Designing a nanobody against ribosome-recycling factor

The target is ribosome-recycling factor from Bacteroidota: MIRLFLPPLTEERRKELVKKCQGEGEHSKIAIRNIRRDAIEHIKKLQKNGLSEDAAKDAEADMQQITDKFTAQVEKHLDAKEKEIMSV

The starting nanobody, numbered sequentially along its chain, is: QVQLQESGGGLVQPGGSLRLSCAASGRISSVLFASWFRQAPGKEREFVAVALAGGTQTFYADSVQGRFTVSRDDAKNTVYLQMNSLKPEDTAVYYCAILALTPGERSESYWGQGTQVTVSS

Computed backbone of the complex, before any changes:
């Protein structure tokens, strides 16, 4: 089995890669907030067309829980990736 | 461009059943909300059912509760409406609507063209 050896990263290059990961994480969090806003607007359209107020509140709470979970997953993924970059 | 195609409508006798399908095509990462609406002649469009993203939460209009079931097959980007114990009052054009996540982490709403359901003797 032949394995290609990759050269070690400099500390300066590692810091650059961490910055890029943090930027990608912030972009993802912004996208999640936009998705939450669009979902709330969609639920309001459902209310205008006969969805009950109680069901709309439940749907909004569900969307909040889902988007909070996605945000936490982004943060967890970023933490793991930063540790991986700094350990190599 | 995302497109929705509804199918499964038709003529059925009272008490019968139909299953509507709404297949989404195009570049979709996931379906966030999947809902059904209907519009009878001379009436305003009304909400029928919705299935929420990621969970098992579904909500129905009071007039169809217990008779209709919304479901989704996310692997196929397809939404279903199982309609049982149909009544003449269920006669309408049925529309599907989705809120979808597309590549690039954007969300957009899409509407189908509708499928006719007629419940008559």
């Amino acid at each position: 089995m032949i394995r290609l050896f990759l050269p070690p990263l400099t500390e300066e290059r590692r810091k650059e890669l961490v910055k890029k990961c943090q930027g990608e994480g912030e972009h993802s969090k912004i996208a999640i907030r936009n998705i939450r806003r669009d979902a709330i607007e969609h639920i309001k359209k459902l209310q205008k067309n006969g969805l009950s107020e109680d069901a709309a509140k439940d749907a909004e709470a569900d969307m909040q829980q889902i988007t909070d979970k996605f945000t936490a997953q982004v943060e967890k993924h970023l933490d793991a990736k930063e540790k991986e970059i700094m350990s190599v | 461009q995302v497109q929705l195609q509804e199918s499964g409508g038709g003529l059925v006798q009272p008490g019968g059943s139909l299953r509507l399908s709404c297949a989404a095509s195009g570049r979709i990462s996931s379906v966030l909300f999947a809902s059904w609406f209907r519009q009878a002649p001379g009436k305003e469009r009304e909400f029928v059912a919705v299935a929420l993203a990621g969970g098992t939460q579904t909500f129905y209009a009071d007039s169809v509760q217990g008779r209709f079931t919304v479901s989704r097959d996310d692997a196929k980007n397809t939404v279903y409406l199982q309609m049982n114990s149909l009544k003449p009052e269920d006669t309408a054009v049925y529309y599907c609507a989705i809120l979808a996540l597309t590549p690039g982490e954007r969300s957009e709403s899409y509407w189908g063209q509708g499928t006719q359901v007629t419940v008559s003797s």

All structures and outcomes described here are computed predictions, not measurements.

The first candidate makes the change Q57R in the binder's CDR2, where the glutamine rests against the target's D62. Predicted binding is essentially unchanged. The arginine forms a salt bridge with D62, but the binder's L52 loses contact with that aspartate, which may cancel the gain. The starting sequence remains the best design so far.

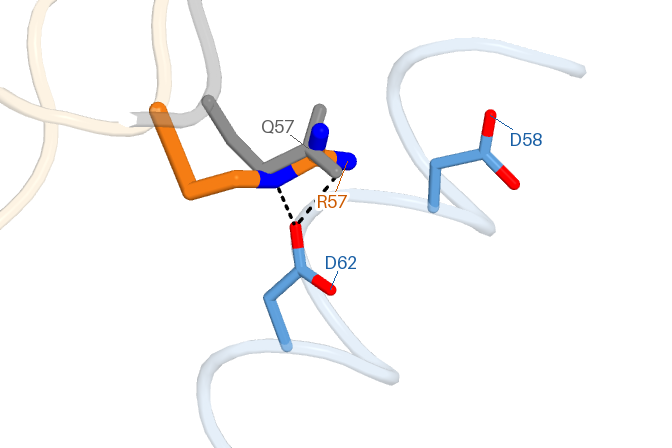
Q57R beside target D58 and D62, with the old side chain in gray, the new one in orange and target residues in blue. Each close-up shows one of several predicted models, with close polar atoms joined by dashes; a bond that most other predictions lack is treated as absent in the text.

Also in CDR2, L52R replaces a leucine that lies against the target's A59 and D62. The change is predicted to weaken binding. No reliable pose emerges, so any explanation is tentative, but a long, charged side chain may fit poorly here despite the acid nearby.

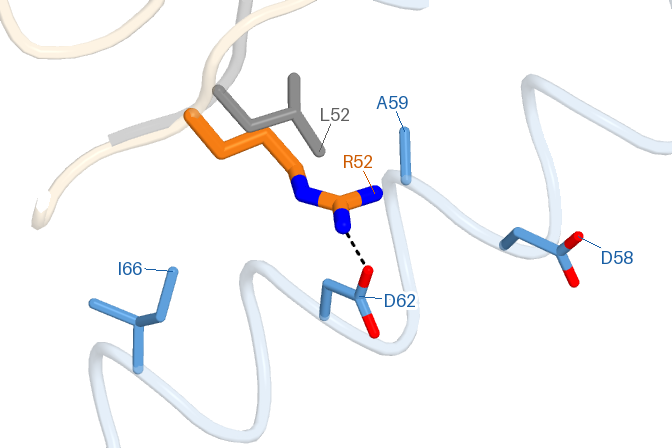
L52R with target D58, A59, D62 and I66.

The next candidate pairs L52Q, at the same site, with L101R in CDR3, where the leucine touches the target's I35. Together they are predicted to be harmful, and the binder's placement is uncertain. Both trade a hydrophobic side chain for a polar one, and either could be responsible.

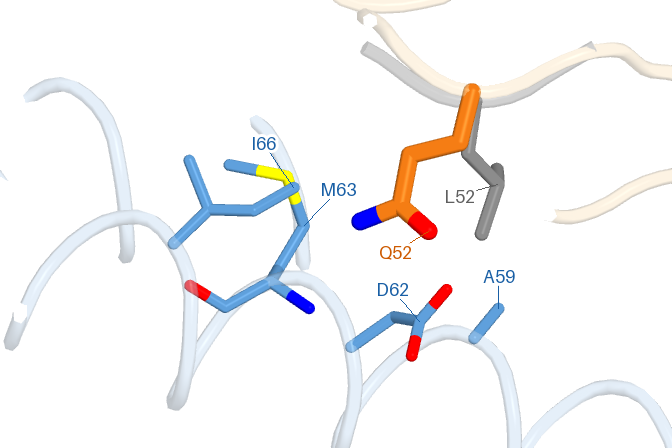
L52Q, laid onto the earlier design's pose, with target A59, D62, M63 and I66.

T56G removes the side chain of a CDR2 threonine that has no consistent contact with the target. It is predicted to strengthen binding. The glycine makes no steady contact either, but the binder's L32 now reaches target I35 and its L52 reaches M63, while its L99 leaves A39. Glycine permits backbone angles that threonine disfavors, so the loop may settle more comfortably. This becomes the best design so far.

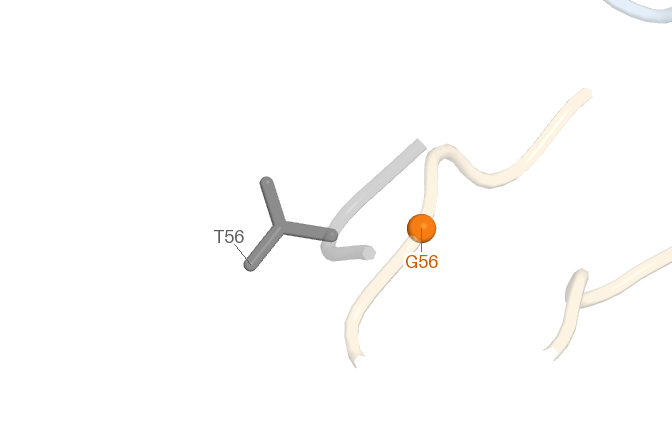
T56G, with no target residue near enough to be drawn.

On that background, F33G is combined with Q57K. The CDR1 phenylalanine sits against the target's A39, H42, I43 and M63, and the glutamine against D62. The pair is predicted to weaken binding and yields no dependable pose. Removing the ring could leave a hole in the interface, although the lysine may share the blame.

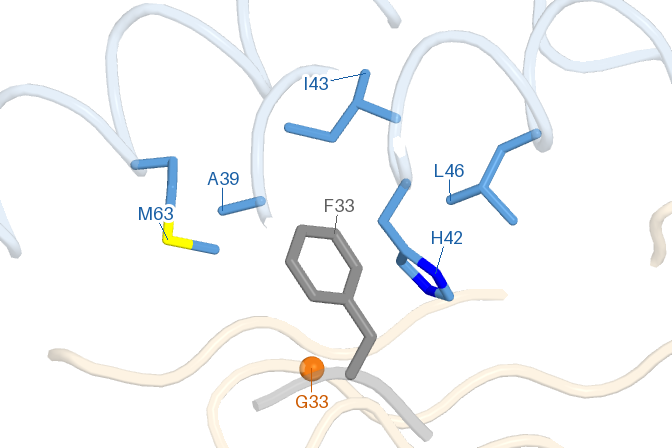
F33G with target A39, H42, I43, L46 and M63.

Another candidate combines L52Y with L99H. The binder's L52 now touches target A59, D62 and M63, and its L99, in CDR3, touches H42. These changes are predicted to be very harmful, leaving the complex without a reliable arrangement. Rigid rings with polar atoms may not fit where the leucines did, but the two effects cannot be separated.

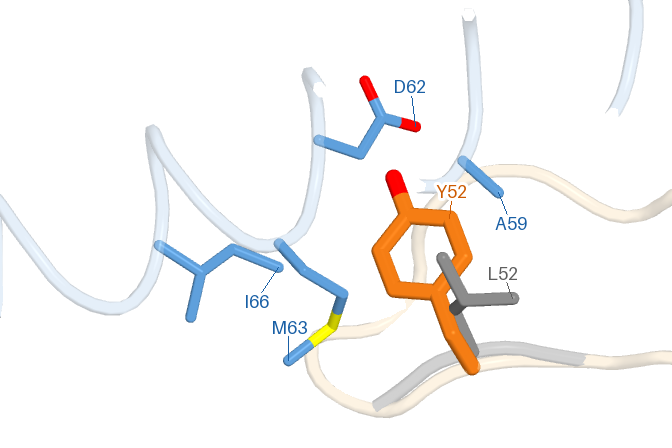
L52Y, laid onto the earlier design's pose, with target A59, D62, M63 and I66.

Q57R now returns, this time next to G56, again replacing a glutamine that leans on target D62. Here it is predicted to be helpful. The arginine lies along the target's D58 and D62 and forms salt bridges with both. It also hydrogen bonds to the backbone of D58, while its own backbone bonds to D62. The neighboring glycine plausibly lets it take up this position, which shows why a neutral change can be worth retesting on a new background. R57 joins the best design so far.

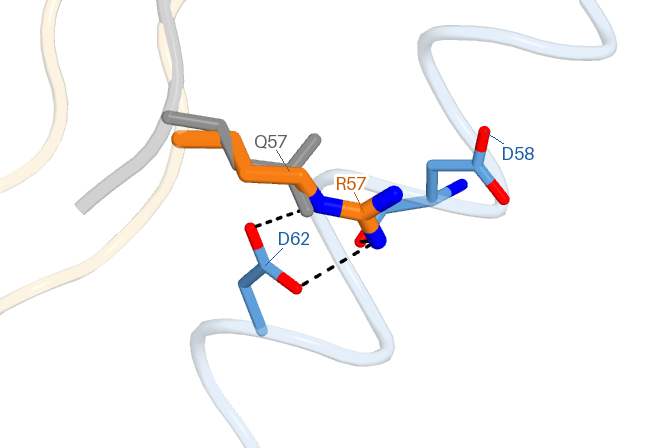
Q57R in the G56 background, with target D58 and D62.

R57T puts a short, uncharged side chain in place of the arginine that engages the target's D58 and D62. Binding is predicted to weaken sharply, and no trustworthy pose is found. Threonine cannot form the salt bridges and also lacks the reach of the original glutamine, so both charge and length probably matter.

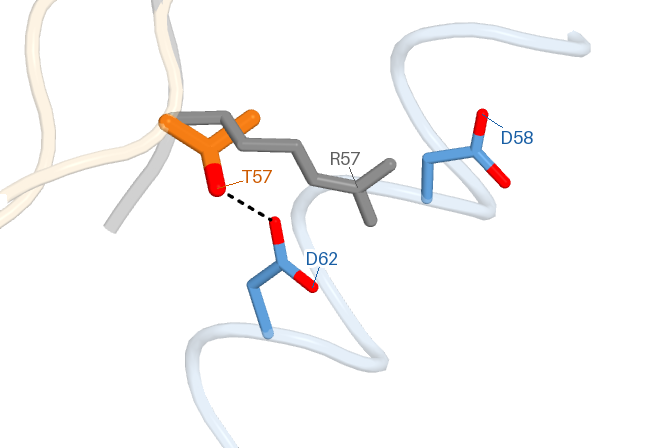
R57T with target D58 and D62.

Further along CDR2, F59H alters a ring that covers the target's A55, D58 and A59. This is predicted to be harmful. The histidine keeps A55 and D58 but loses A59. Contacts shift elsewhere too, with the binder's R45 gaining a hydrogen bond to target N49 and its V50 slipping off L46. A smaller, more polar ring seems a poorer cover for this alanine-rich stretch of helix.

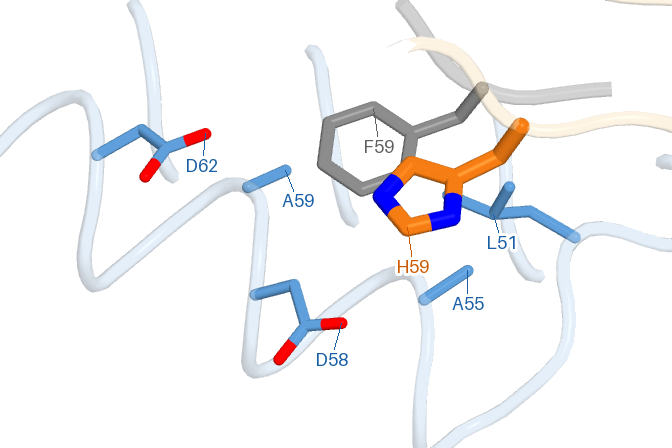
F59H with target L51, A55, D58, A59 and D62.

V50M lengthens a CDR2 side chain that rests on the target's L46. The change is predicted to weaken binding. Methionine touches target L51 instead, while the binder's F47 loses its packing against N49 and its L52 leaves A59. New contacts form in and just after CDR3, but the longer side chain appears to disturb a fit that suited compact valine.

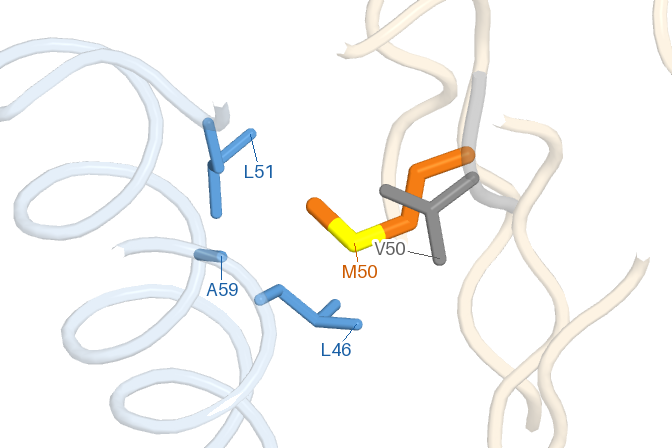
V50M with target L46, L51 and A59.

In CDR1, L32F enlarges a leucine that touches the target's I35. It is predicted to be harmful. The phenylalanine keeps I35 and adds target M63 and F70, while the binder's S107 loses its packing against D38. The contacts do not readily explain the result, and touching more of the target is evidently no guarantee of a better prediction.

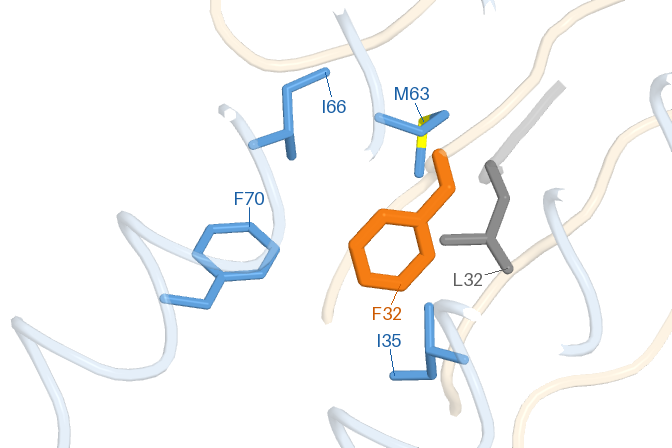
L32F with target I35, M63, I66 and F70.

Next door, F33I replaces the ring that lies against target A39, H42, I43 and M63. It is predicted to strengthen binding. Isoleucine keeps all these partners. The binder's S35 gains a hydrogen bond to target H42, and its L52 and F59 pick up D62 and L51, respectively, though some packing is lost elsewhere. A smaller side chain that is still hydrophobic may let the surfaces sit closer. The best design so far now carries G56, R57 and I33.

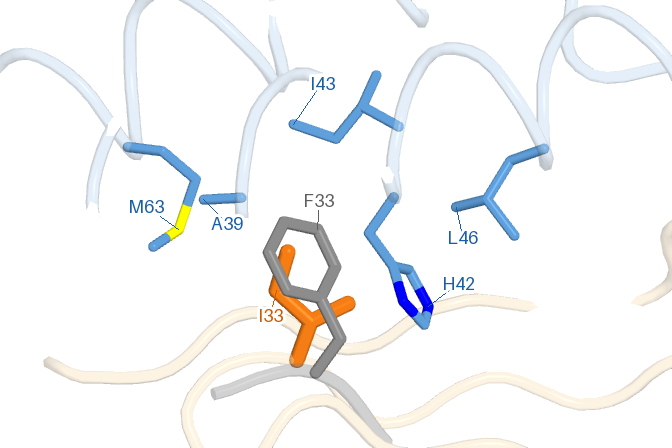
F33I with target A39, H42, I43, L46 and M63.

S107D changes a CDR3 serine that hydrogen bonds to the target's D38. Binding is predicted to weaken. The aspartate presses against target I35 and D38 without making that bond, and the binder's L99 loses contact with D38. Repulsion between the neighboring negative charges is a likely cause, perhaps along with the added bulk.

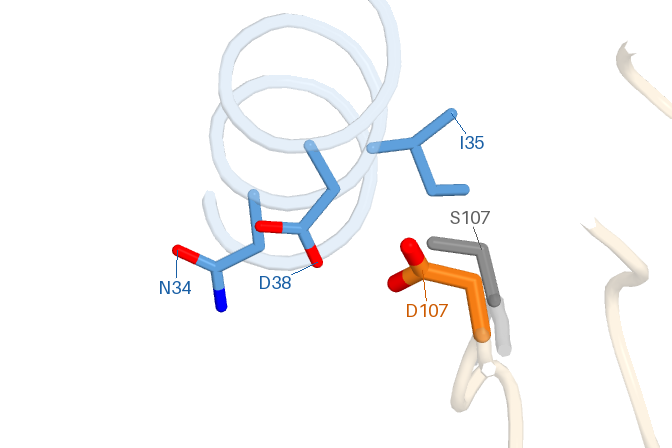
S107D with target N34, I35 and D38.

R57K keeps the positive charge at the binder position that bridges target D58 and D62. The change is predicted to be harmful. Lysine only grazes D62, and the salt bridges and hydrogen bonds disappear. Charge alone seems insufficient, since arginine's broad guanidinium group can engage both acids in a way that lysine's single amino group does not reproduce.

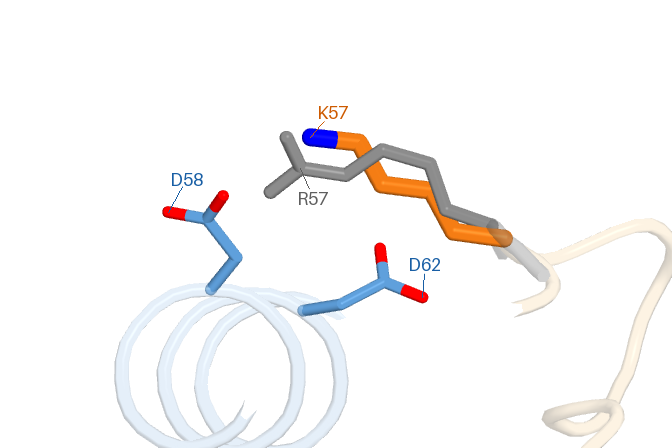
R57K with target D58 and D62.

The following candidate combines A53K in CDR2 with S109D in CDR3. The alanine only brushes the target's I66, and the serine is similarly marginal against H42. The pair is predicted to be harmless, with no clear gain. The lysine lies against target I66 and F70, and the aspartate forms a hydrogen bond to H42 and a salt bridge with K45. The cost of taking charged groups out of water may offset these contacts. The pair is not carried forward.

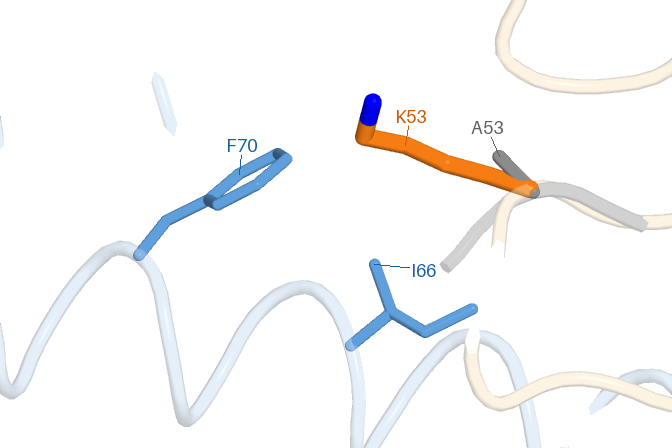
A53K with target I66 and F70.

L52D places an acid where the binder's leucine meets target A59, D62 and M63. It is predicted to weaken binding. The aspartate loses M63 and sits close to the like charge of D62, and the binder's R57 loses its backbone hydrogen bond to that residue. Repulsion probably contributes, but since arginine also fared poorly here, the broader lesson seems to be that this site prefers an aliphatic side chain.

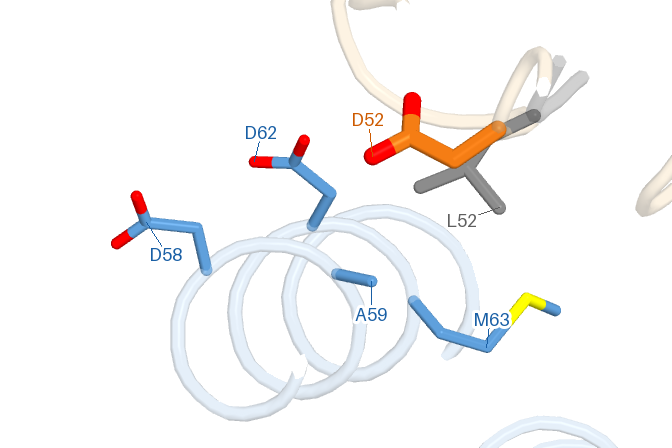
L52D with target D58, A59, D62 and M63.

I98L swaps one isomer for another at a CDR3 position that scarcely reaches the target's H42. It is predicted to make no real difference. Leucine is just as peripheral, as might be expected of so conservative a change, and the best design so far keeps its isoleucine.

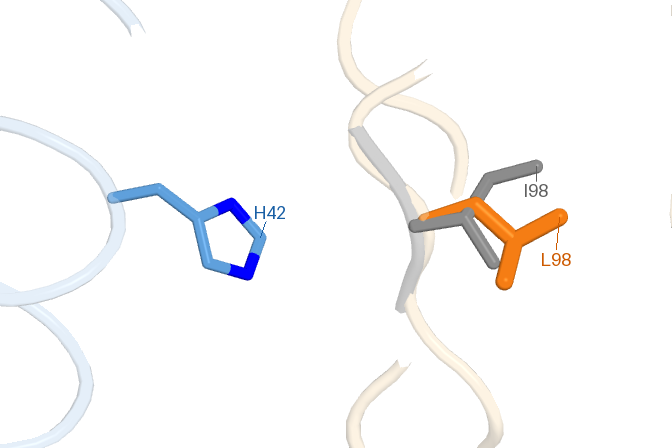
I98L with target H42.

A53K is then paired with L101I. The binder's alanine is in faint contact with target I66, and its leucine rests on I35. This combination is predicted to be helpful. The lysine lies against target F70, the isoleucine touches both I35 and F70, and the binder's L32 reaches M63, although its S35 loses the hydrogen bond to H42. Fuller coverage of this hydrophobic patch is a plausible reason. Neither change is tested alone, so the credit belongs to the pair, and both enter the best design so far.

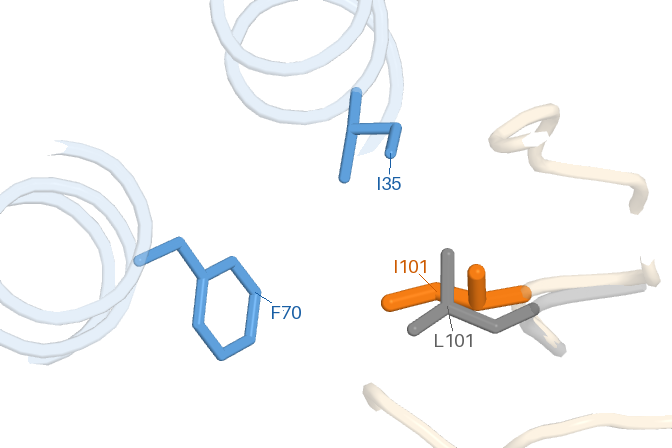
L101I with target I35 and F70.

S107H puts a ring in place of the binder's serine that hydrogen bonds to target D38. It is predicted to be harmful. Histidine keeps a hydrogen bond to D38 and packs against target N34, I35 and D38. However, the binder's L32, L99 and I101 lose contact with M63, D38 and F70, respectively. As with aspartate, a side chain larger than serine seems to unsettle its neighbors, and the change is dropped.

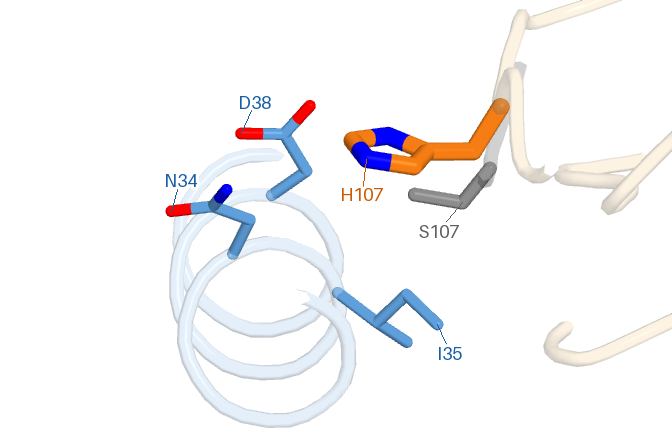
S107H with target N34, I35 and D38.

The best design overall carries F33I, A53K, T56G, Q57R and L101I. It has a confidently modelled interface and is predicted to bind much more strongly than the starting nanobody.

Its sequence is: QVQLQESGGGLVQPGGSLRLSCAASGRISSVLIASWFRQAPGKEREFVAVALKGGGRTFYADSVQGRFTVSRDDAKNTVYLQMNSLKPEDTAVYYCAILAITPGERSESYWGQGTQVTVSS

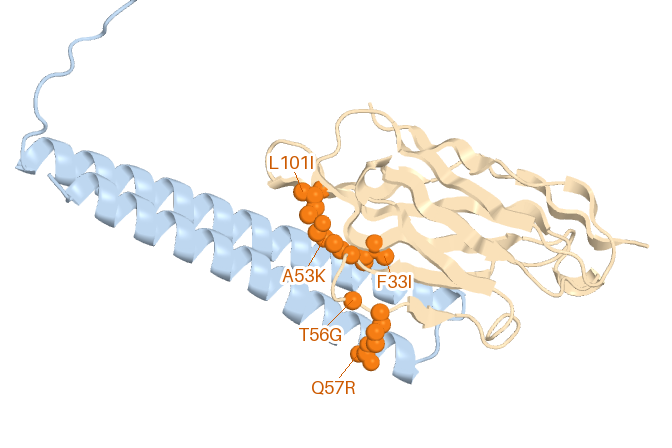
The whole final complex, with the target in pale blue, the binder in pale orange and side chains that differ from the start as orange spheres.

Against this target, the predictions favor a largely hydrophobic interface built from side chains of moderate size. The binder's I33 fits against target A39, H42, I43 and M63, with its L99 alongside on D38, A39 and H42. At one end, the binder's L32, I101 and K53 gather around target F70, with I101 also covering I35. At the other, its V50 and the framework residues F37 and F47, the latter two never varied, cover target L46, and F47 makes a backbone hydrogen bond with N49. Leucine at binder position 52 and phenylalanine at 59 suit the helix around target A59.

The favored polar contacts are specific. Target D58 and D62 are best met by arginine at binder position 57, preceded by glycine at 56, and target D38 by a small hydrogen bond donor, the serine at 107. The predictions argue against extra bulk at binder positions 32, 50 and 107, charge at 52, histidine at 59, lysine or threonine at 57, and any acid placed against the target's D38 or D62.